Engineer: An aspartate in an exposed, acidic loop sits at the centre of the site on our target, a ubiquitin-like domain-containing protein from Ochrophyta.

The target sequence is MSADEKAPDTGNEPITIRVRDQTGEETFFKIKKTTKMSKVFGTYANRKGVQLSSLRFLLDGERIEPDQTPKMLELDDQDQIDCMLEQSGGW

The starting design, a 69-residue minibinder, is GEDDDDEVARAAGFDVRKASPAEVIRYVILNGNYEVLFGYMLYLRRQGVPRKARRALYRIAMPIIRANQ

The two are predicted to dock like this:
């Protein structure tokens, strides 16, 4: 059946990423590698019922900027993004 | 700045730019500050360390630091 036919990957095959909050709760997103991360983070904040401005999102300890994409970030399928509060010093 | 970073490292007997990963983890656990780990991750990227290696370190370090908070 056609589901098993795969053309050479153009770099836009969807991946699943895991956004993990400070409690360890994970939320999964299936996105294209060209999707702006701001779309993911906006959806995430809305689902959690919090203001997006109160959150920061980290890949390997570095802040993700809104206009970055999974392709720019070199994300692999099942990569984990940490979601933390924007406050400093309190950790 | 960079002069402040050198001063802090020398005062603590520790330089994030010269530290091994294990020394960074130990320092962050003793001082309870995630931001030192985050700064170290940025330093490694700017030194050209591939993402795979940086991710491996982060995945080891972060759970340990969380467990000691």
């Amino acid at each position: 059946m056609s589901a098993d036919e795969k053309a050479p990957d153009t770099g836009n095959e969807p991946i699943t990423i895991r956004v993990r909050d400070q409690t360890g709760e994970e939320t999964f997103f299936k996105i294209k590698k060209t999707t702006k991360m701001s779309k993911v983070f906006g959806t995430y904040a809305n689902r959690k019922g919090v203001q997006l401005s109160s959150l920061r999102f980290l890949l390997d300890g570095e802040r993700i900027e809104p206009d970055q994409t999974p392709k720019m970030l070199e994300l692999d399928d099942q990569d984990q993004i940490d979601c933390m509060l924007e406050q400093s010093g309190g950790w | 700045g960079e002069d402040d970073d050198d001063e802090v490292a020398r005062a603590a007997g520790f330089d994030v730019r010269k530290a091994s990963p294990a020394e960074v983890i130990r320092y962050v656990i003793l001082n309870g500050n995630y931001e030192v780990l985050f700064g170290y991750m940025l330093y490694l990227r700017r030194q050209g360390v591939p993402r795979k290696a940086r991710r491996a370190l982060y995945r080891i370090a972060m759970p340990i630091i969380r467990a000691n908070q």

How do they meet?

Analyst: Every structure and change in binding here is computed, not measured. That aspartate is the target's D60. From the binder's third helix, R51 forms salt bridges with target D60 and D79, R55 with D76 and D79, and R54 with E62. Binder Y58 rests against target D60 and G61 and hydrogen-bonds to D82. From the second helix, binder F38 covers target L58, G61 and M84.

Engineer: The first candidate puts R45H and R55K into the binder. Does it gain or lose affinity?

Analyst: It gains a great deal of predicted affinity and becomes the reference, the design that further replacements build on. In helix 2, H45 trades arginine's salt bridge with target E62 for a hydrogen bond, still packing there. K55 keeps the bridges to target D76 and D79, while binder R66 loses its bridge to target D82. The smaller side chains may fit these acids more comfortably, but neither can be credited alone.

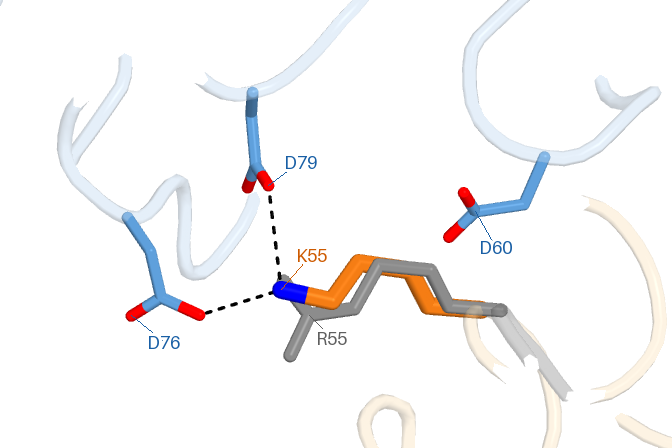
R55K beside target D60, D76 and D79, with the old side chain gray, the new one orange and target residues blue. In every panel, a dashed line is a polar contact in that particular model; the discussion ignores those that don't recur across predictions.

Engineer: What is the expected outcome of V36A, L57I and R59E?

Analyst: Probably diminished binding, so the reference stands. Binder positions 36 and 57 make no steady target contact before or after. R59 grazes target D79, whereas E59 does not, and binder K55 loses its bridge to target D76. Added negative charge near those acids may outweigh the new contacts of binder Y34 with target M84 and binder R66 with target D82.

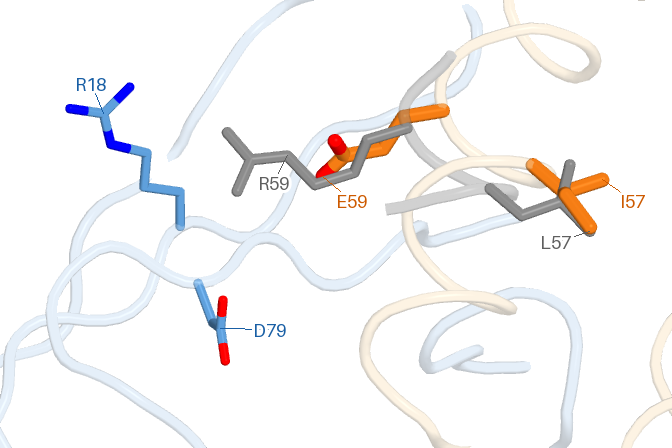
R59E and L57I, with target R18 and D79.

Engineer: In the model, do M41R, L42A and Y58F tighten or loosen the complex?

Analyst: They loosen it greatly, leaving no reliable predicted pose. In the reference, binder M41 and L42 only brush the target's acidic loop. Phenylalanine keeps the ring of Y58 but lacks the hydroxyl that bonds to target D82, a plausible cost, though the helix 2 replacements could matter too.

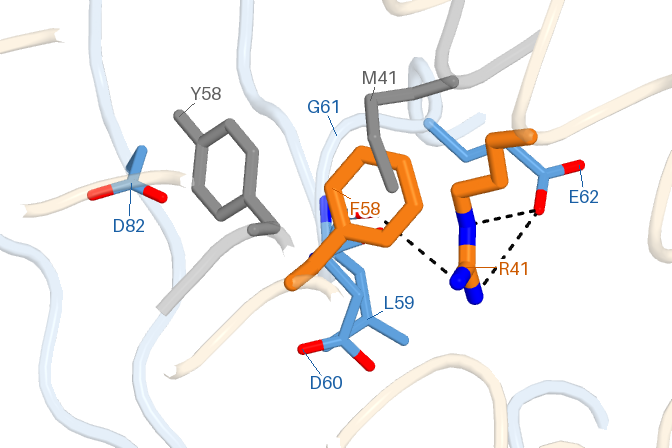
M41R and Y58F, with target D60, G61, E62 and D82.

Engineer: True or false: E2P, L30E and Y34I strengthen binding.

Analyst: True, predicted binding improves, and this candidate becomes the reference, retaining H45 and K55. These positions, in the binder's opening loop, helix 1 and helix 2 respectively, have no lasting target contact in either form. Elsewhere, binder R66 now leans on target R20 and regains its bridge to D82. The benefit may be indirect, and its source among the replacements is unclear.

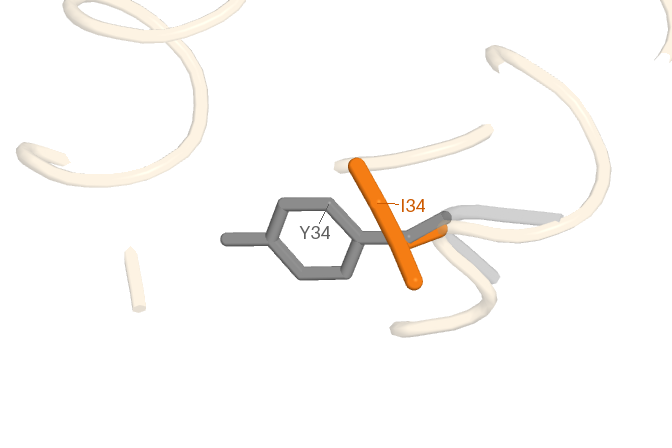
Y34I, with no target residue near enough to draw.

Engineer: Is a candidate with M41N, R51D and R54K worth pursuing?

Analyst: No, it is predicted to bind far worse, and cannot be placed with confidence. Besides bridging target D60 and D79, binder R51 lies against target L59 and E74 and hydrogen-bonds to the E74 backbone. Aspartate is much shorter and would probably be repelled there. K54 keeps the charge that pairs with target E62, and M41 is peripheral, so R51D is the likeliest cause.

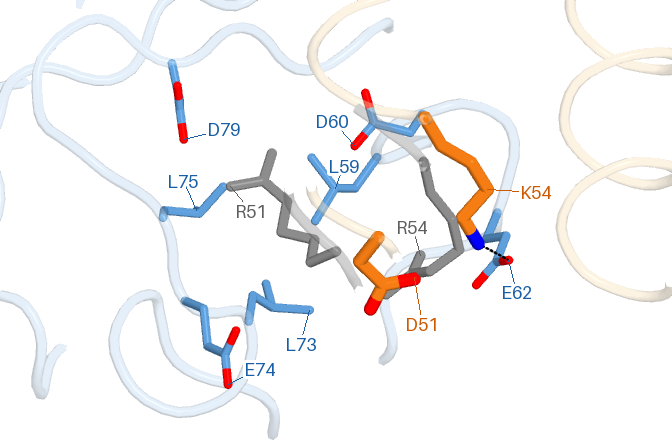
R51D and R54K, with target D60, E62, E74 and D79.

Engineer: Does affinity rise or fall with H45R, R51L and Y58R?

Analyst: It falls steeply in the prediction, and no dependable complex emerges. H45R restores the starting residue opposite target E62. Leucine cannot make the salt bridges or backbone hydrogen bond of R51, and arginine at 58 removes the ring lying over target D60 and G61. Positive charge apparently cannot just be moved around this acidic site.

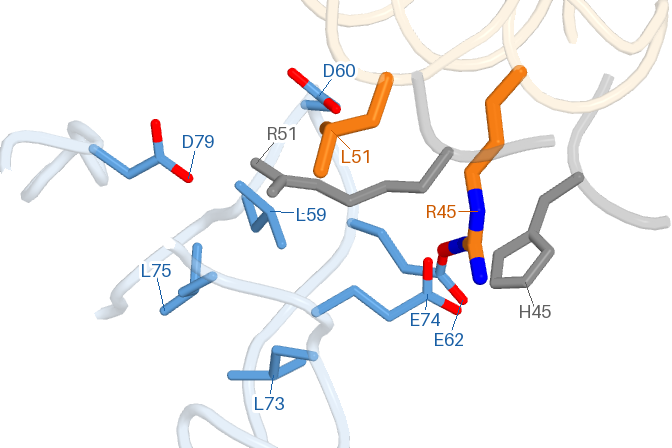
R51L and H45R, with target L59, D60, E62 and D79.

Engineer: What should we expect from V8E and L57I?

Analyst: Probably unchanged binding, so neither is carried forward. Binder position 8, in a loop, and position 57, in helix 3, make no steady target contact with either side chain. This hints that L57I is not behind the earlier loss with V36A and R59E.

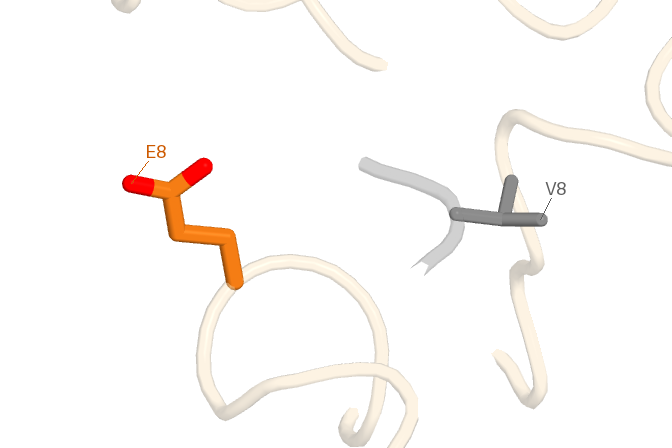
V8E, with the old binder laid onto the new pose and no target residue close enough to draw.

Engineer: Do F38E, L42Y and K55D make the modelled complex tighter or looser?

Analyst: Much looser, with no trustworthy modelled arrangement. F38E puts a charge where a ring covers hydrophobic target L58 and M84. K55D points an acid toward target D76 and D79, the lysine's former partners. Either could be costly, and L42Y adds bulk beside target E62 as well.

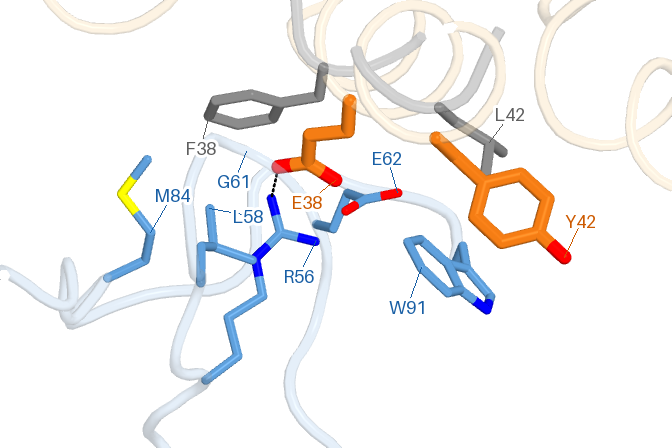
F38E and L42Y, with target L58, G61, E62 and M84.

Engineer: True or false: L42Y with R51Y strengthens binding.

Analyst: False; predicted binding gets much weaker, and the binder's placement is uncertain. Tyrosine at 51 can pack and hydrogen-bond, but offers no positive charge to target D60 and D79. That may explain the loss, although a larger residue at 42 could also crowd target E62.

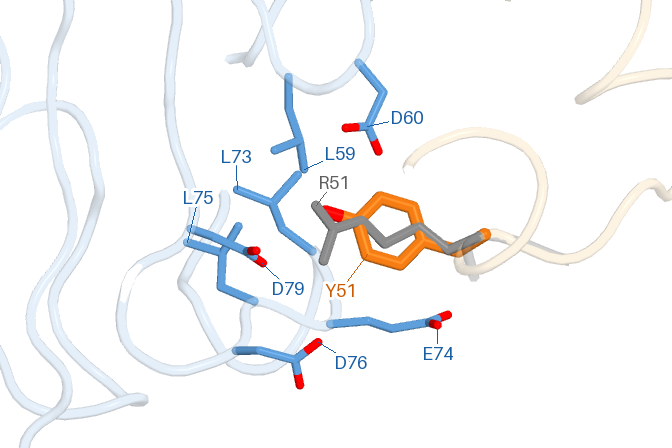
R51Y laid onto the earlier design's pose, with target L59, D60, E74 and D79.

Engineer: Is the pair I25V and V36A worth pursuing?

Analyst: No, it is expected to bind worse. Neither position, in helices 1 and 2, holds a target contact before or after, though binder R66 stops packing against target R20. The contacts explain little here. Trimming hydrophobic side chains may disturb the binder's own packing, and V36A now appears in two weaker candidates, though never alone.

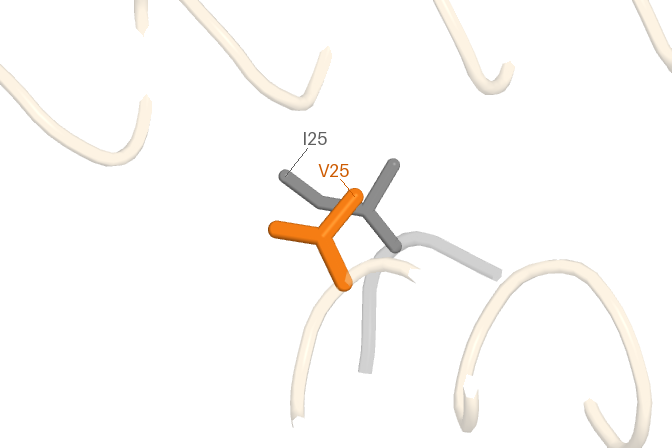
I25V, with no target residue within drawing range.

Engineer: Does the binder gain or lose affinity with E35H, R51H and R66Y?

Analyst: It loses heavily in the model, which finds no convincing pose. The reference has salt bridges from binder E35 to target R56, from R51 to target D60 and D79, and from R66 to target D82. Largely neutral rings presumably cannot replace those charge pairs, but their separate costs are unknown.

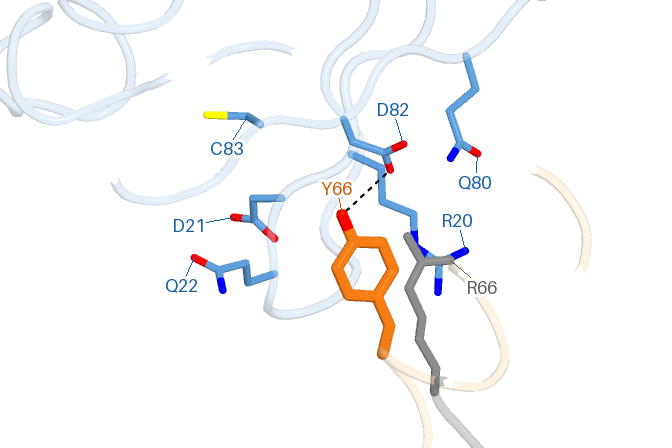
R66Y, with target R20, Q80 and D82.

Engineer: What is the likely outcome of E35L and Y58K?

Analyst: Probably greatly diminished binding, with the geometry unresolved. Leucine cannot pair with target R56 as E35 does. Lysine at 58 might seem suited to target D60 and D82, but it lacks tyrosine's flat face, which probably fits the backbone exposed at target G61.

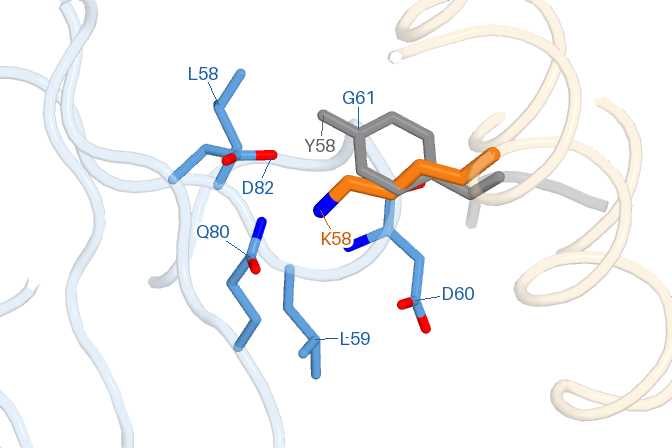
Y58K laid onto the earlier design's pose, with target D60, G61 and D82.

Engineer: Do M41N, Y58S and R66K tighten or loosen the complex?

Analyst: They loosen the modelled complex sharply, and its new contacts cannot be trusted. Serine keeps a hydroxyl but is probably too short to reach target D82 or cover the loop as Y58 does. K66 retains its charge with less reach, and N41 makes a marginal contact position polar. Losing the ring is my main suspect.

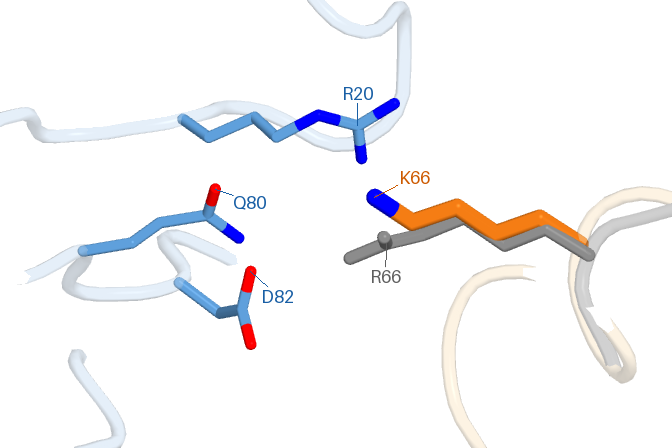
R66K laid onto the earlier design's pose, with target R20, Q80 and D82.

Engineer: True or false: E35Q, M41L and L42Y improve binding.

Analyst: False; computed binding is far weaker, with no well-defined pose. Glutamine keeps the shape of E35 but not the charge that pairs with target R56. Binder M41 and L42 only skim target E62, yet branching or bulk there might obstruct the approach. Changes confined to helix 2 evidently suffice to upset the prediction.

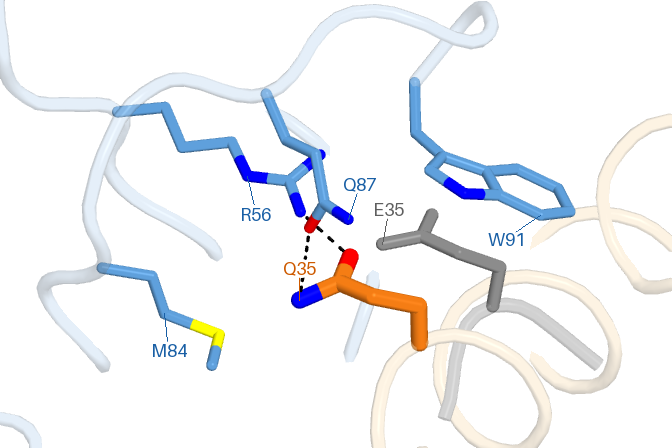
E35Q, with target R56, M84, Q87 and W91.

Engineer: Is Y58L with R59K worth taking further?

Analyst: No, it is predicted to bind far worse, without a credible docked position. K59 conserves the charge of a residue that hardly reaches target D79, so suspicion falls on Y58L. Leucine is hydrophobic, but supplies neither a flat ring over target G61 nor a hydrogen bond to D82.

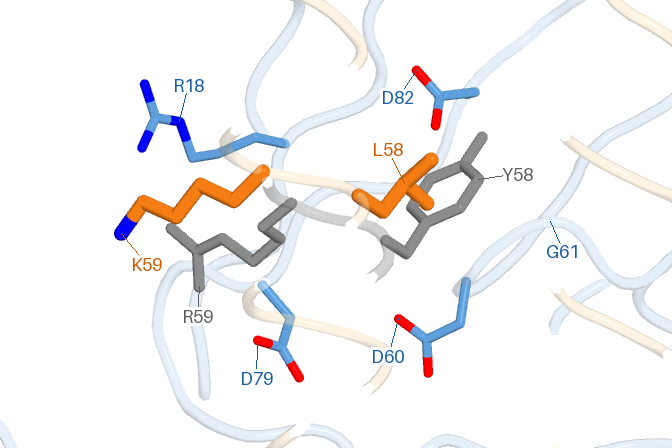
Y58L and R59K, with target D60, G61, D79 and D82.

Engineer: Is affinity gained or lost with E35Q, F38L and K55S?

Analyst: Much of the predicted affinity is lost, and the pose is in doubt. Q35 and S55 remove the charges that pair with target R56 and with D76 and D79, respectively. L38 stays hydrophobic but may cover target L58 and M84 less fully than phenylalanine. These effects cannot be separated.

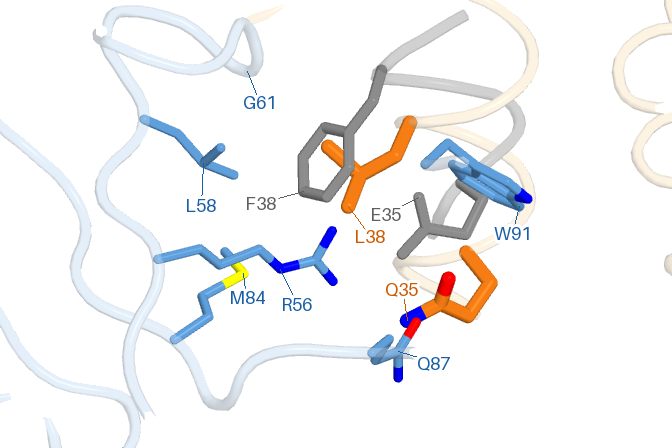
F38L and E35Q, with target R56, L58, G61 and M84.

Engineer: What outcome is expected for R51H and R54N?

Analyst: Probably much weaker binding, and the model settles on no firm arrangement. In the reference, these helix 3 arginines reach target D60, D79 and E62. Histidine and asparagine can hydrogen-bond but are shorter and mostly or wholly neutral, suggesting that polarity alone is insufficient for this pair.

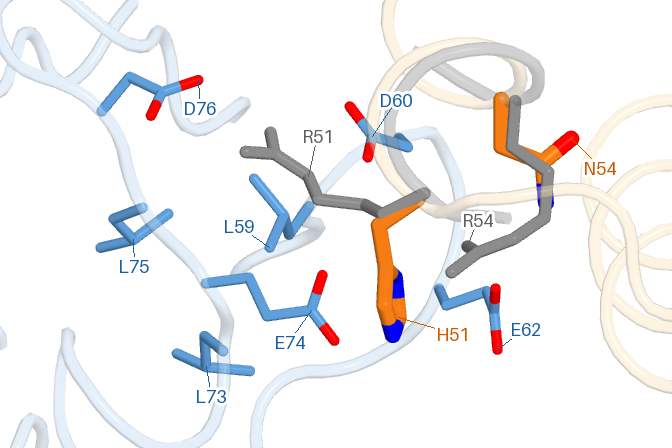
R51H and R54N laid onto the earlier design's pose, with target D60, E62 and E74.

Engineer: In the model, do K55Y and R66E tighten or loosen the complex?

Analyst: They loosen it severely, and the predicted placement is unreliable. Tyrosine gives up the bridges from K55 to target D76 and D79. E66 could attract target R20, where R66 meets a like charge, but it would also face target D82. Any benefit there seems to be outweighed.

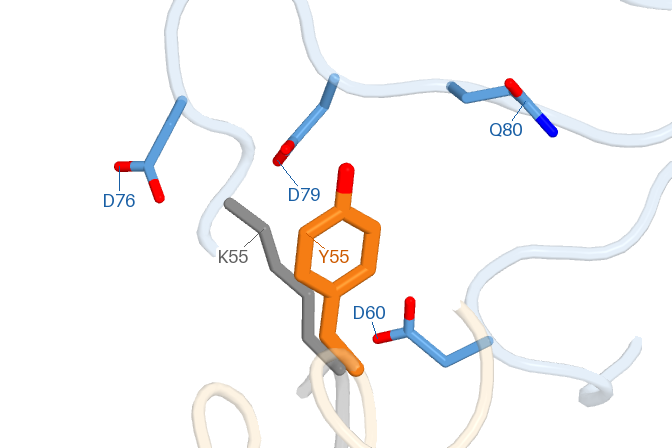
K55Y laid onto the earlier design's pose, with target D60, D76, D79 and Q80.

Engineer: Which design comes out best overall?

Analyst: The fourth candidate, carrying E2P, L30E, Y34I, R45H and R55K. It is predicted to bind far better than the start, with a confidently modelled interface.

Its sequence is GPDDDDEVARAAGFDVRKASPAEVIRYVIENGNIEVLFGYMLYLHRQGVPRKARKALYRIAMPIIRANQ

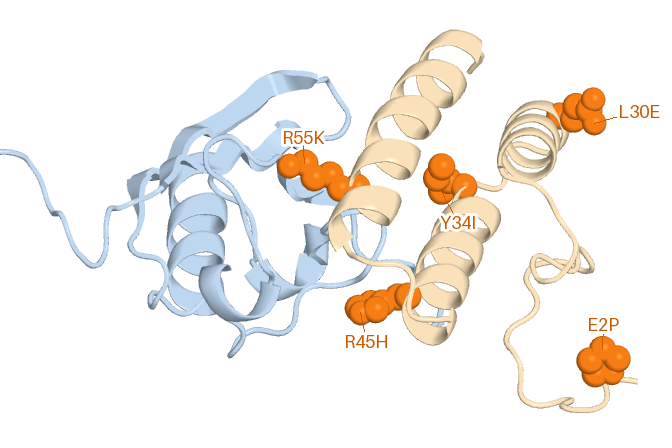
The whole final complex, with the target pale blue, the binder pale orange and side chains that differ from the start as orange spheres.

Engineer: So what does this target want from a binder?

Analyst: The predictions favor long, positive side chains along helix 3, facing the target's acids. Binder R51 serves target D60, D79 and the E74 backbone, R54 serves target E62, K55 serves target D76 and D79, and R66 serves target D82. They also favor aromatic cover, with binder Y58 across target D60 and G61, its hydroxyl on D82, and binder F38 over target L58 and M84. In helix 2, the best design also offers histidine at 45 to target E62 and glutamate at 35 to target R56.

Because the replacements come in groups, each preference is an inference. The predictions argue against neutralizing or reversing the charges at binder 35, 51 and 55, replacing the rings at 38 and 58, or adding bulk at 42. They also suggest caution in shrinking hydrophobic residues such as binder V36, even where these make no steady contact with the target.